# Fitting a two-helix minibinder to a hemerythrin-like protein

The target, a hemerythrin-like domain-containing protein from Sphingobium: MTDDIFRQHRVMIAAGEDLLATARRTPPARLEEIAQLRVRLAGLAMAHLKAEEETIVRPLMSSGRIDQIPGAAALIAECRAGHGAYSDHVRRWTLPAIDADRAGYAQALSQMLDQLRVMMEREERLLYWPALRLLGATPRETQAG

The starting binder, 63 residues long: MDDLLEFIKPLFEDIKEVIKFLIKKSSNGKDSKKDKEIVEEGVKIKVEIKEFAIELIEEEKKQ

Folding the sequences together gives this model.
């Protein structure tokens, strides 16, 4: 349950790397292969946002404990801005745009993945772990009793 | 406020455009099985996005 948000980060990056490798393929991959991987990544991103909101953000806000994590409100704003970068990338790179400029797409995707990796590491270290400890919702400890 | 709503709207539109692309392509009769699987997955994700957007709107009203 709560360890899903950490695993989802790994899975999302792996899916993004698959998409990047496909975008860089020589000879060029079929556009349908890129489309499949984009749908998968979008689904993973949505599932992750939902889990993050339900597991971390909403409990911190509703419990009033957000002020017990230094800089949590600012970090949550940063995380949402990082999600915006992914959203902006998706909005710009439609399938016709990709077909017209595969190299530009791959470069933009690589840069977006670098940004996501950095943000995901910060989220886990500075928000997820402190929040889970504060809320008392450690999945392994809860299940193992 | 609606930062998350602005974030998920492009994801919804992207999946919608991918589905349109694959449906148009499959009318040519090539790779229709894999394309059909992608469309089915995309439809499921669209429903999940819509449900999540509704949840965000309800949560915003409570604040």
């Amino acid at each position: 349950m709560t360890d899903d948000i950490f695993r989802q980060h790994r899975v999302m990056i792996a899916a993004g790397e698959d998409l990047l490798a496909t975008a860089r393929r020589t000879p060029p991959a079929r556009l349908e292969e890129i489309a499949q991987l984009r749908v998968r990544l979008a689904g993973l991103a949505m599932a992750h946002l939902k889990a993050e909101e339900e597991t971390i953000v909403r409990p911190l806000m509703s419990s009033g404990r957000i002020d017990q994590i230094p800089g949590a409100a600012a970090l949550i704003a940063e995380c949402r801005a990082g999600h915006g970068a992914y959203s902006d990338h998706v909005r710009r790179w439609t399938l016709p745009a990709i077909d017209a400029d595969r190299a530009g797409y791959a470069q933009a995707l690589s840069q977006m993945l670098d940004q996501l990796r950095v943000m995901m590491e910060r989220e886990e270290r500075l928000l997820y772990w402190p929040a889970l400890r504060l809320l008392g919702a450690t999945p392994r400890e809860t299940q193992a009793g | 406020m609606d930062d998350l709503l602005e974030f998920i709207k492009p994801l919804f539109e992207d999946i919608k455009e991918v589905i349109k692309f694959l449906i148009k392509k499959s009318s040519n009769g090539k790779d229709s099985k894999k394309d059909k699987e992608i469309v089915e997955e995309g439809v499921k994700i669209k429903v999940e996005i819509k449900e999540f957007a509704i949840e965000l709107i309800e949560e915003e009203k409570k604040q």

The site is almost entirely helical. It includes the target's nonpolar L31, V39, A42, M46, L49 and L95, along with polar residues such as R38, K50, E54, S87 and R91. All structures and binding effects here are model predictions, and experiments might show something different.

Each mutant is made from, and compared with, the current lead, meaning the best design so far. Substitutions are always in the binder.

## Around the target's M46, L49 and E54

Problem: Binder F7, in the first helix, rests against target L49, H83 and Y86, with a backbone hydrogen bond to S87. Is F7→H expected to enhance or reduce affinity?

Solution: It is expected to do neither, so the lead stays. Histidine keeps target L49 and H83 but loses Y86 and the hydrogen bond. A smaller, more polar ring apparently suffices.

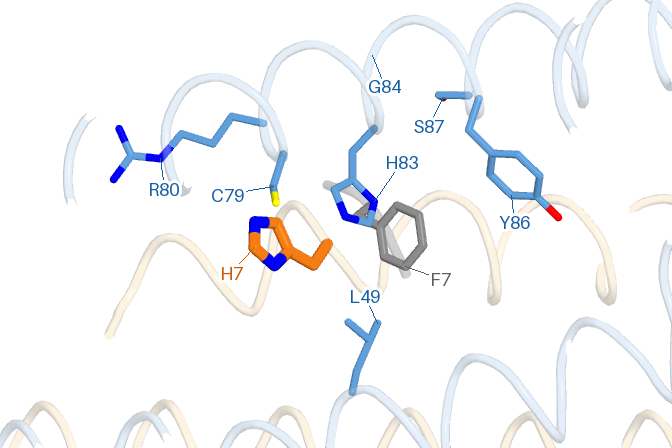
F7→H near target L49, H83 and Y86, with the old side chain gray, the new one orange and target residues blue. Each close-up shows one of several predicted models, with close polar atoms joined by dashes; only those that persist from model to model count as bonds in the text.

Problem: Binder E55, in the second helix, lies near the like-charged target E54. Briefly, what does E55→R do to predicted binding?

Solution: Essentially nothing, and it is not kept. Arginine forms a salt bridge with target E54 but approaches the positive K50 and R58, so attraction and repulsion may cancel.

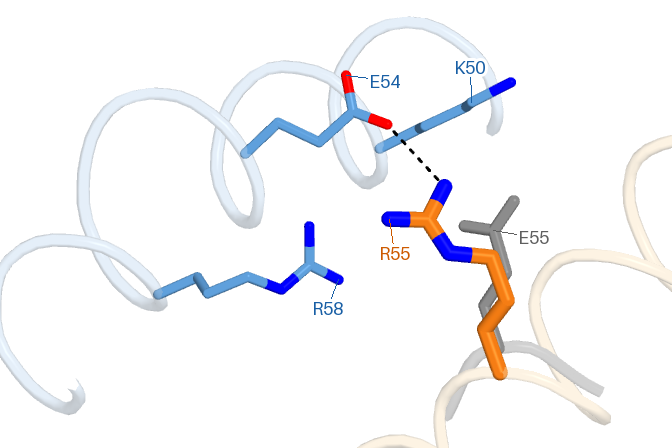
E55→R with target K50, E54 and R58.

Problem: Binder L11 contacts target M46 and Y86, while binder E59 grazes target R58. Would L11→A with E59→I make the binder better?

Solution: Probably not; predicted binding looks unchanged, and the lead stays. Alanine retains only target M46, and isoleucine still grazes R58. Leucine's bulk may be dispensable, unless the two substitutions offset each other.

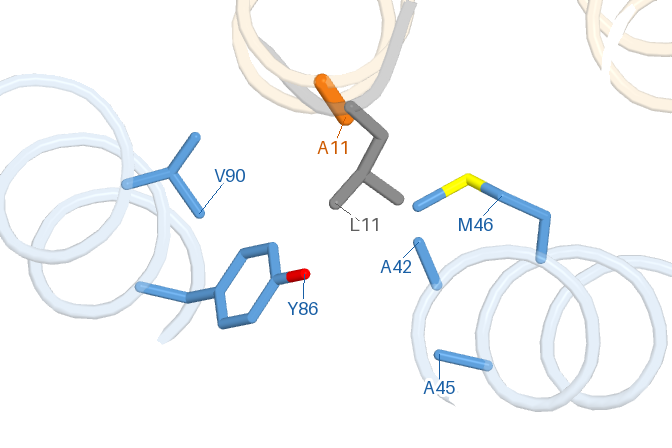
L11→A with target A42, M46 and Y86.

Problem: Binder I8 sits against target M46. How does I8→L affect the binder's recognition of the target?

Solution: Recognition is predicted to improve, and this mutant becomes the current lead. Leucine only brushes target M46 and L49. Elsewhere, binder K34 gains a hydrogen bond to target Q36, and binder E48 meets target M46 as binder F52 leaves it. Leucine suits helices better than β-branched isoleucine, which may help the interface settle.

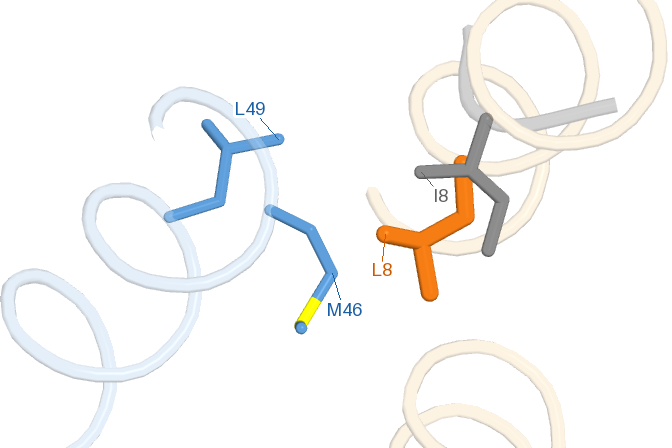
I8→L with target M46 and L49.

## The binder's first helix and its neighbors

Problem: In the current lead, binder F7 contacts target R80 and H83, and binder L8 brushes target M46 and L49. Is F7→Y with L8→A expected to enhance or reduce affinity?

Solution: It is expected to reduce it, and the pair is dropped. Tyrosine hydrogen-bonds to the backbone of target R80 and A81, but alanine has no lasting contact. The new bonds may not repay lost nonpolar packing, though either substitution could be responsible.

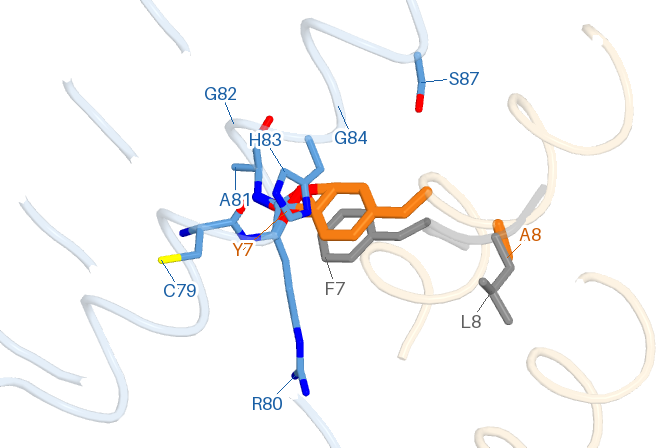
F7→Y and L8→A with target R80, A81, H83 and G84.

Problem: Binder I15 contacts target A42, binder F21 meets target L31, L95 and P96, and binder F52 meets target L49 and K50. What do I15→V, F21→L and F52→M together do to predicted binding?

Solution: They impair it, so the lead stays. Valine scarcely reaches target A42, and leucine retains only L95, although methionine adds M46. Thinner packing along the first helix is a plausible cause.

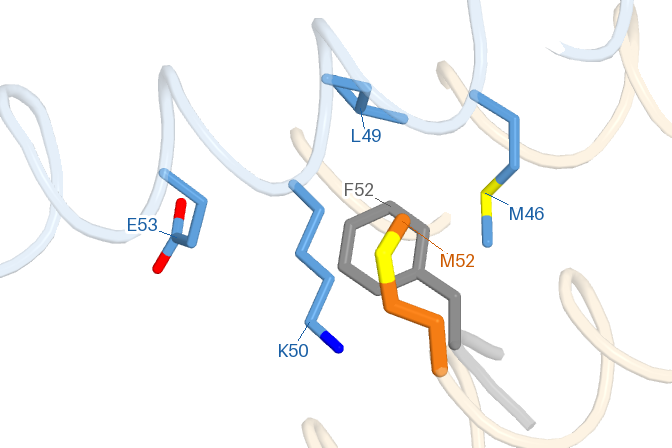
F52→M with target M46, L49, K50 and E53.

Problem: Binder I15 faces target A42, binder F52 lies against target L49 and K50, and binder E59 grazes target R58. Would I15→F, F52→L and E59→N make the binder better?

Solution: Probably not; predicted binding looks far worse, and the mutant is discarded. It cannot be placed reliably on the target, so its contacts are unknown. Phenylalanine might crowd target A42, but that is conjecture.

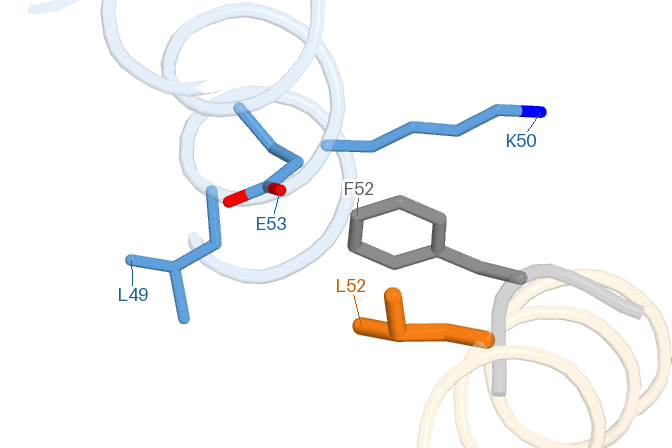
F52→L with target L49, K50 and E53.

Problem: Binder P10, within the first helix, touches target S87. What effect does P10→D have on recognition?

Solution: Recognition is predicted to improve, giving a new lead. Aspartate hydrogen-bonds to target S87 and forms a salt bridge with R91, so it seems well matched to this polar patch. Removing proline also restores a backbone NH, which may steady the helix.

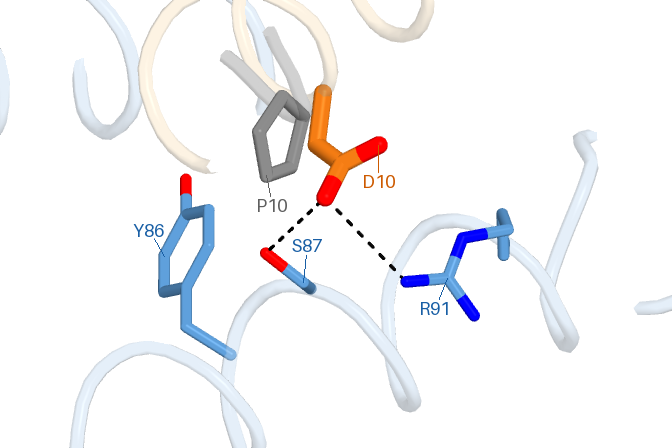
P10→D with target Y86, S87 and R91.

## The nonpolar face of the binder's helices

Problem: Binder E48 and I49, in the second helix, both contact target M46. Is E48→Y with I49→F expected to enhance or reduce affinity?

Solution: It is expected to reduce it greatly, and neither is kept. Both rings touch target M46, and tyrosine also reaches A47 and K50. These contacts do not explain the loss; the added bulk may strain the fit.

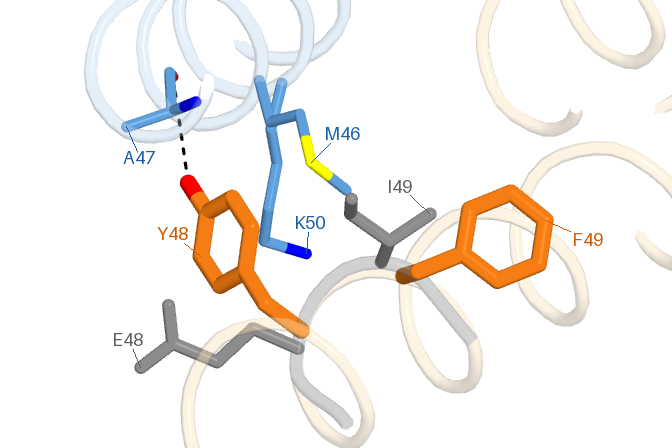
E48→Y and I49→F with target M46, A47 and K50.

Problem: Binder D2 has no regular target partner, binder F21 contacts target L31 and L95, and binder E59 touches target R58. In brief, how do D2→R, F21→L and E59→M affect predicted binding?

Solution: They impair it, and the lead stays. Arginine finds no partner and methionine still touches target R58, but leucine loses L31. As in the earlier mutant carrying F21→L, leucine may cover this nonpolar patch less well than a ring.

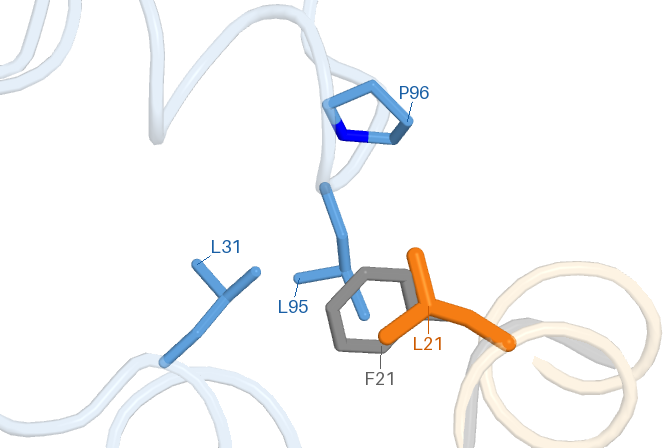
F21→L with target L31, L95 and P96.

Problem: Binder V18 nestles among target A35, V39 and L95, and binder I49 contacts target M46. Would V18→W with I49→F make the binder better?

Solution: Probably not; predicted binding looks worse, so both are dropped. Tryptophan gains target R38 and I98 but loses V39, while phenylalanine stays on M46. Contacts shift along the second helix, suggesting that the larger side chains disturb its seating. I49→F is shared with another weaker mutant but is never tested alone.

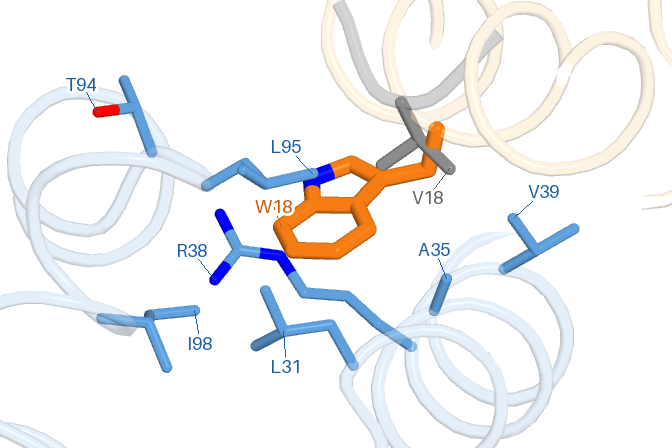
V18→W with target A35, R38, V39, L95 and I98.

Problem: Binder L4, early in the first helix, contacts target L49. How does L4→M change recognition?

Solution: Predicted recognition is essentially the same, and the lead stays. Methionine keeps target L49 and reaches R80, but the extra reach seems worth little by itself.

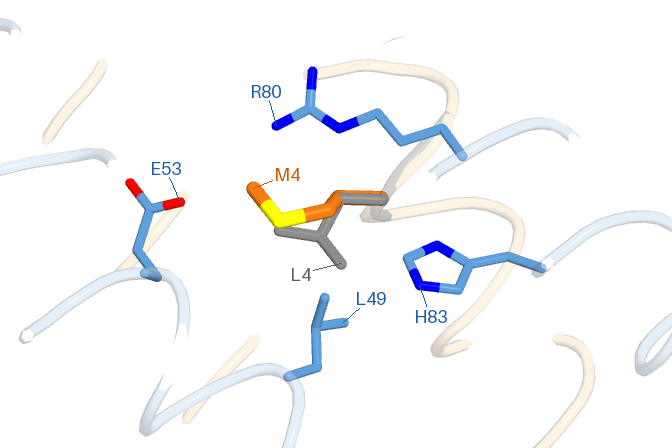
L4→M with target L49, E53 and R80.

## The interface rim and the binder's loop

Problem: Binder D31, in the loop, makes no lasting target contact, while binder F52 meets target L49, K50 and E53. Is D31→H with F52→Y expected to enhance or reduce affinity?

Solution: It is expected to enhance it, and both enter the current lead. Histidine stays clear of the target, and tyrosine retains only K50. Elsewhere, binder L8 settles against target L49 and binder K34 against target Q36. A hydroxyl may suit this charged rim, but the loop substitution could equally be responsible.

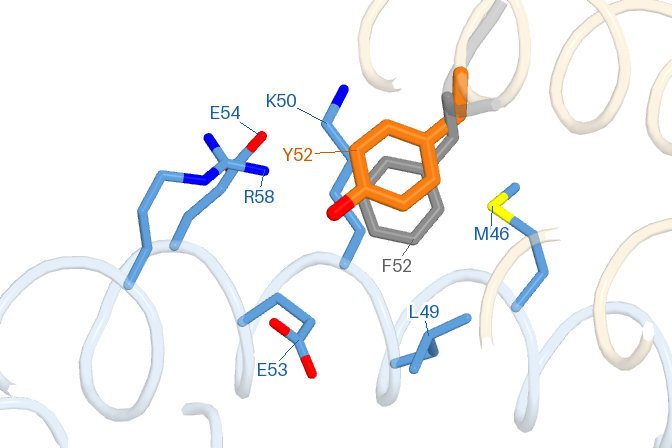
F52→Y with target L49, K50 and E53.

Problem: Binder E55 still sits near the like-charged target E54. What is the predicted effect of E55→D on binding?

Solution: There is no real effect, and E55 stays. The shorter aspartate withdraws from the target. Since glutamate, arginine and aspartate all fare alike, this position probably contributes little.

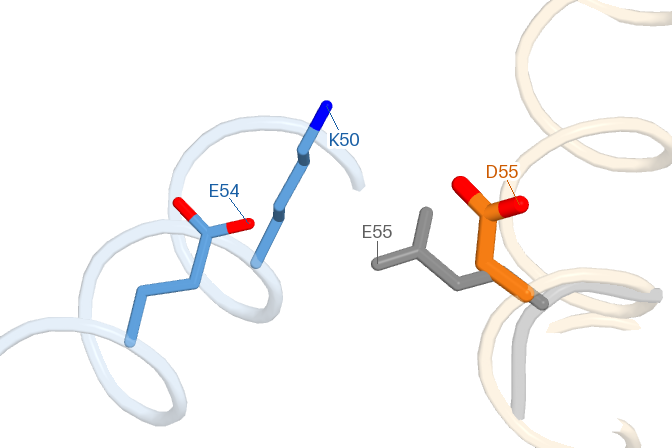
E55→D with target K50 and E54.

Problem: Binder L4 now contacts target L49, E53 and R80. Would L4→V make the binder better?

Solution: Probably not; predicted binding looks unchanged, so the lead stays. Valine keeps only target L49. That nonpolar contact, common to leucine, methionine and valine, may be all this position needs.

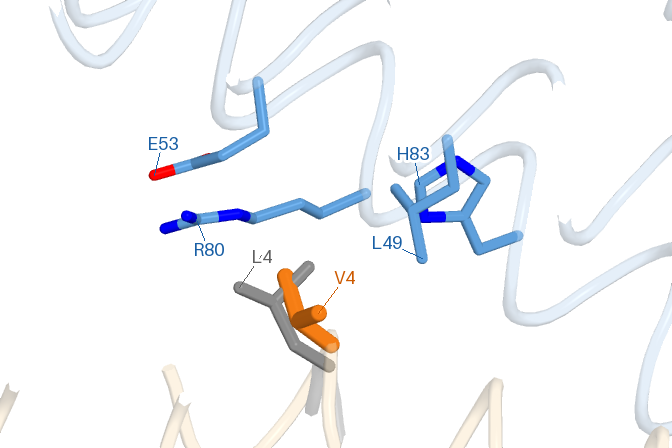
L4→V with target L49, E53 and R80.

Problem: Binder E41, in the second helix, lightly touches target V39. What does E41→K mean for recognition?

Solution: Predicted recognition is much the same, and it is not kept. Lysine skims target V39 and R40, probably too loosely for the charge reversal to matter.

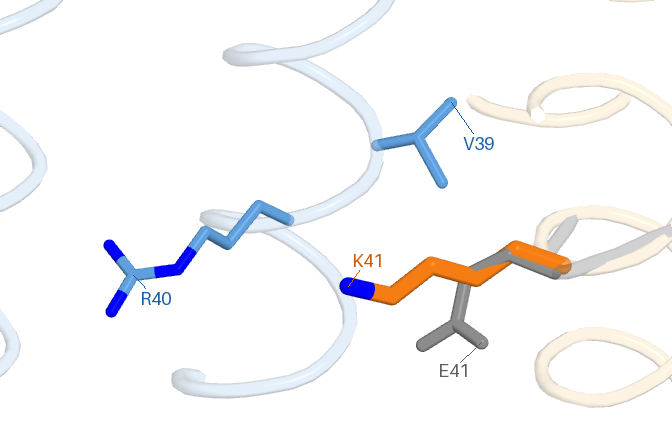
E41→K with target V39 and R40.

Problem: Binder L4 contacts target L49, E53 and R80, whereas binder K16, in the first helix, and K30, in the loop, have no regular target partners. Are L4→M, K16→S and K30→D together expected to enhance or reduce affinity?

Solution: They are expected to enhance it, and all three join the current lead. Methionine keeps leucine's partners, and the other two stay off the target. Binder F7 gains target A45, and binder I38 gains target E32. Because L4→M alone was neutral in an earlier lead, replacing the lysines may help indirectly, through charge or conformation, but the cause is unresolved.

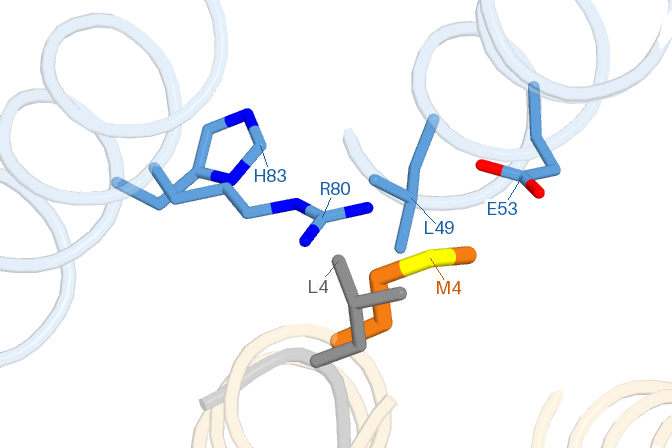
L4→M with target L49, E53, R80 and H83.

Problem: Binder I15 contacts target A42, binder F21 meets target L31, L95 and P96, and binder E59 forms a salt bridge with target R58. Briefly, what do I15→A, F21→L and E59→M do to predicted binding?

Solution: They impair it severely, and the lead stays. Alanine leaves target A42 and only grazes V39, leucine loses P96, and methionine touches R58 without a salt bridge. F21→L and E59→M also appeared together in a milder loss, so a gap at position 15 may add to the damage, though the backgrounds differ.

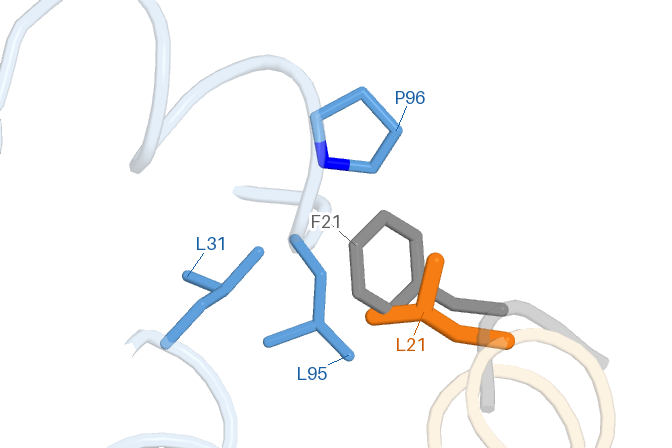
F21→L with target L31, L95 and P96.

## What this target wants from a binder

The best design overall carries L4→M, I8→L, P10→D, K16→S, K30→D, D31→H and F52→Y. Its modelled interface is confident, and it is predicted to bind far better than the start.

Its sequence: MDDMLEFLKDLFEDISEVIKFLIKKSSNGDHSKKDKEIVEEGVKIKVEIKEYAIELIEEEKKQ

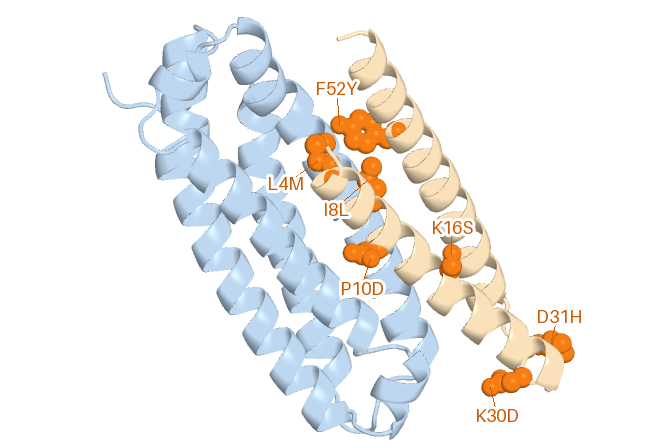
The whole final complex, with the target pale blue, the binder pale orange and side chains that differ from the start as orange spheres.

The predictions favor a nonpolar stripe along the binder's first helix: a ring at 7 near target L49 and H83, leucine at 8 beside target L49, isoleucine at 15 against target A42, valine at 18 among target A35, V39 and L95, and phenylalanine at 21 over target L31 and L95. In the second helix, binder I45 covers target V39 and G43, binder I49 meets target M46, and binder Y52 lies against target K50.

Among polar contacts, the predictions most clearly favor aspartate at binder position 10, facing target S87 and R91. Salt bridges from binder D14 to target R38 and from binder K25 to target E32 persist but are untested. Binder positions 4, 41 and 55 tolerate the alternatives tried.

The predictions argue against resizing binder I15, shrinking binder F21, or putting large rings at binder positions 18, 48 and 49, although all of these are tested only in combinations. Overall, they favor a close fit and matched polar partners over added bulk.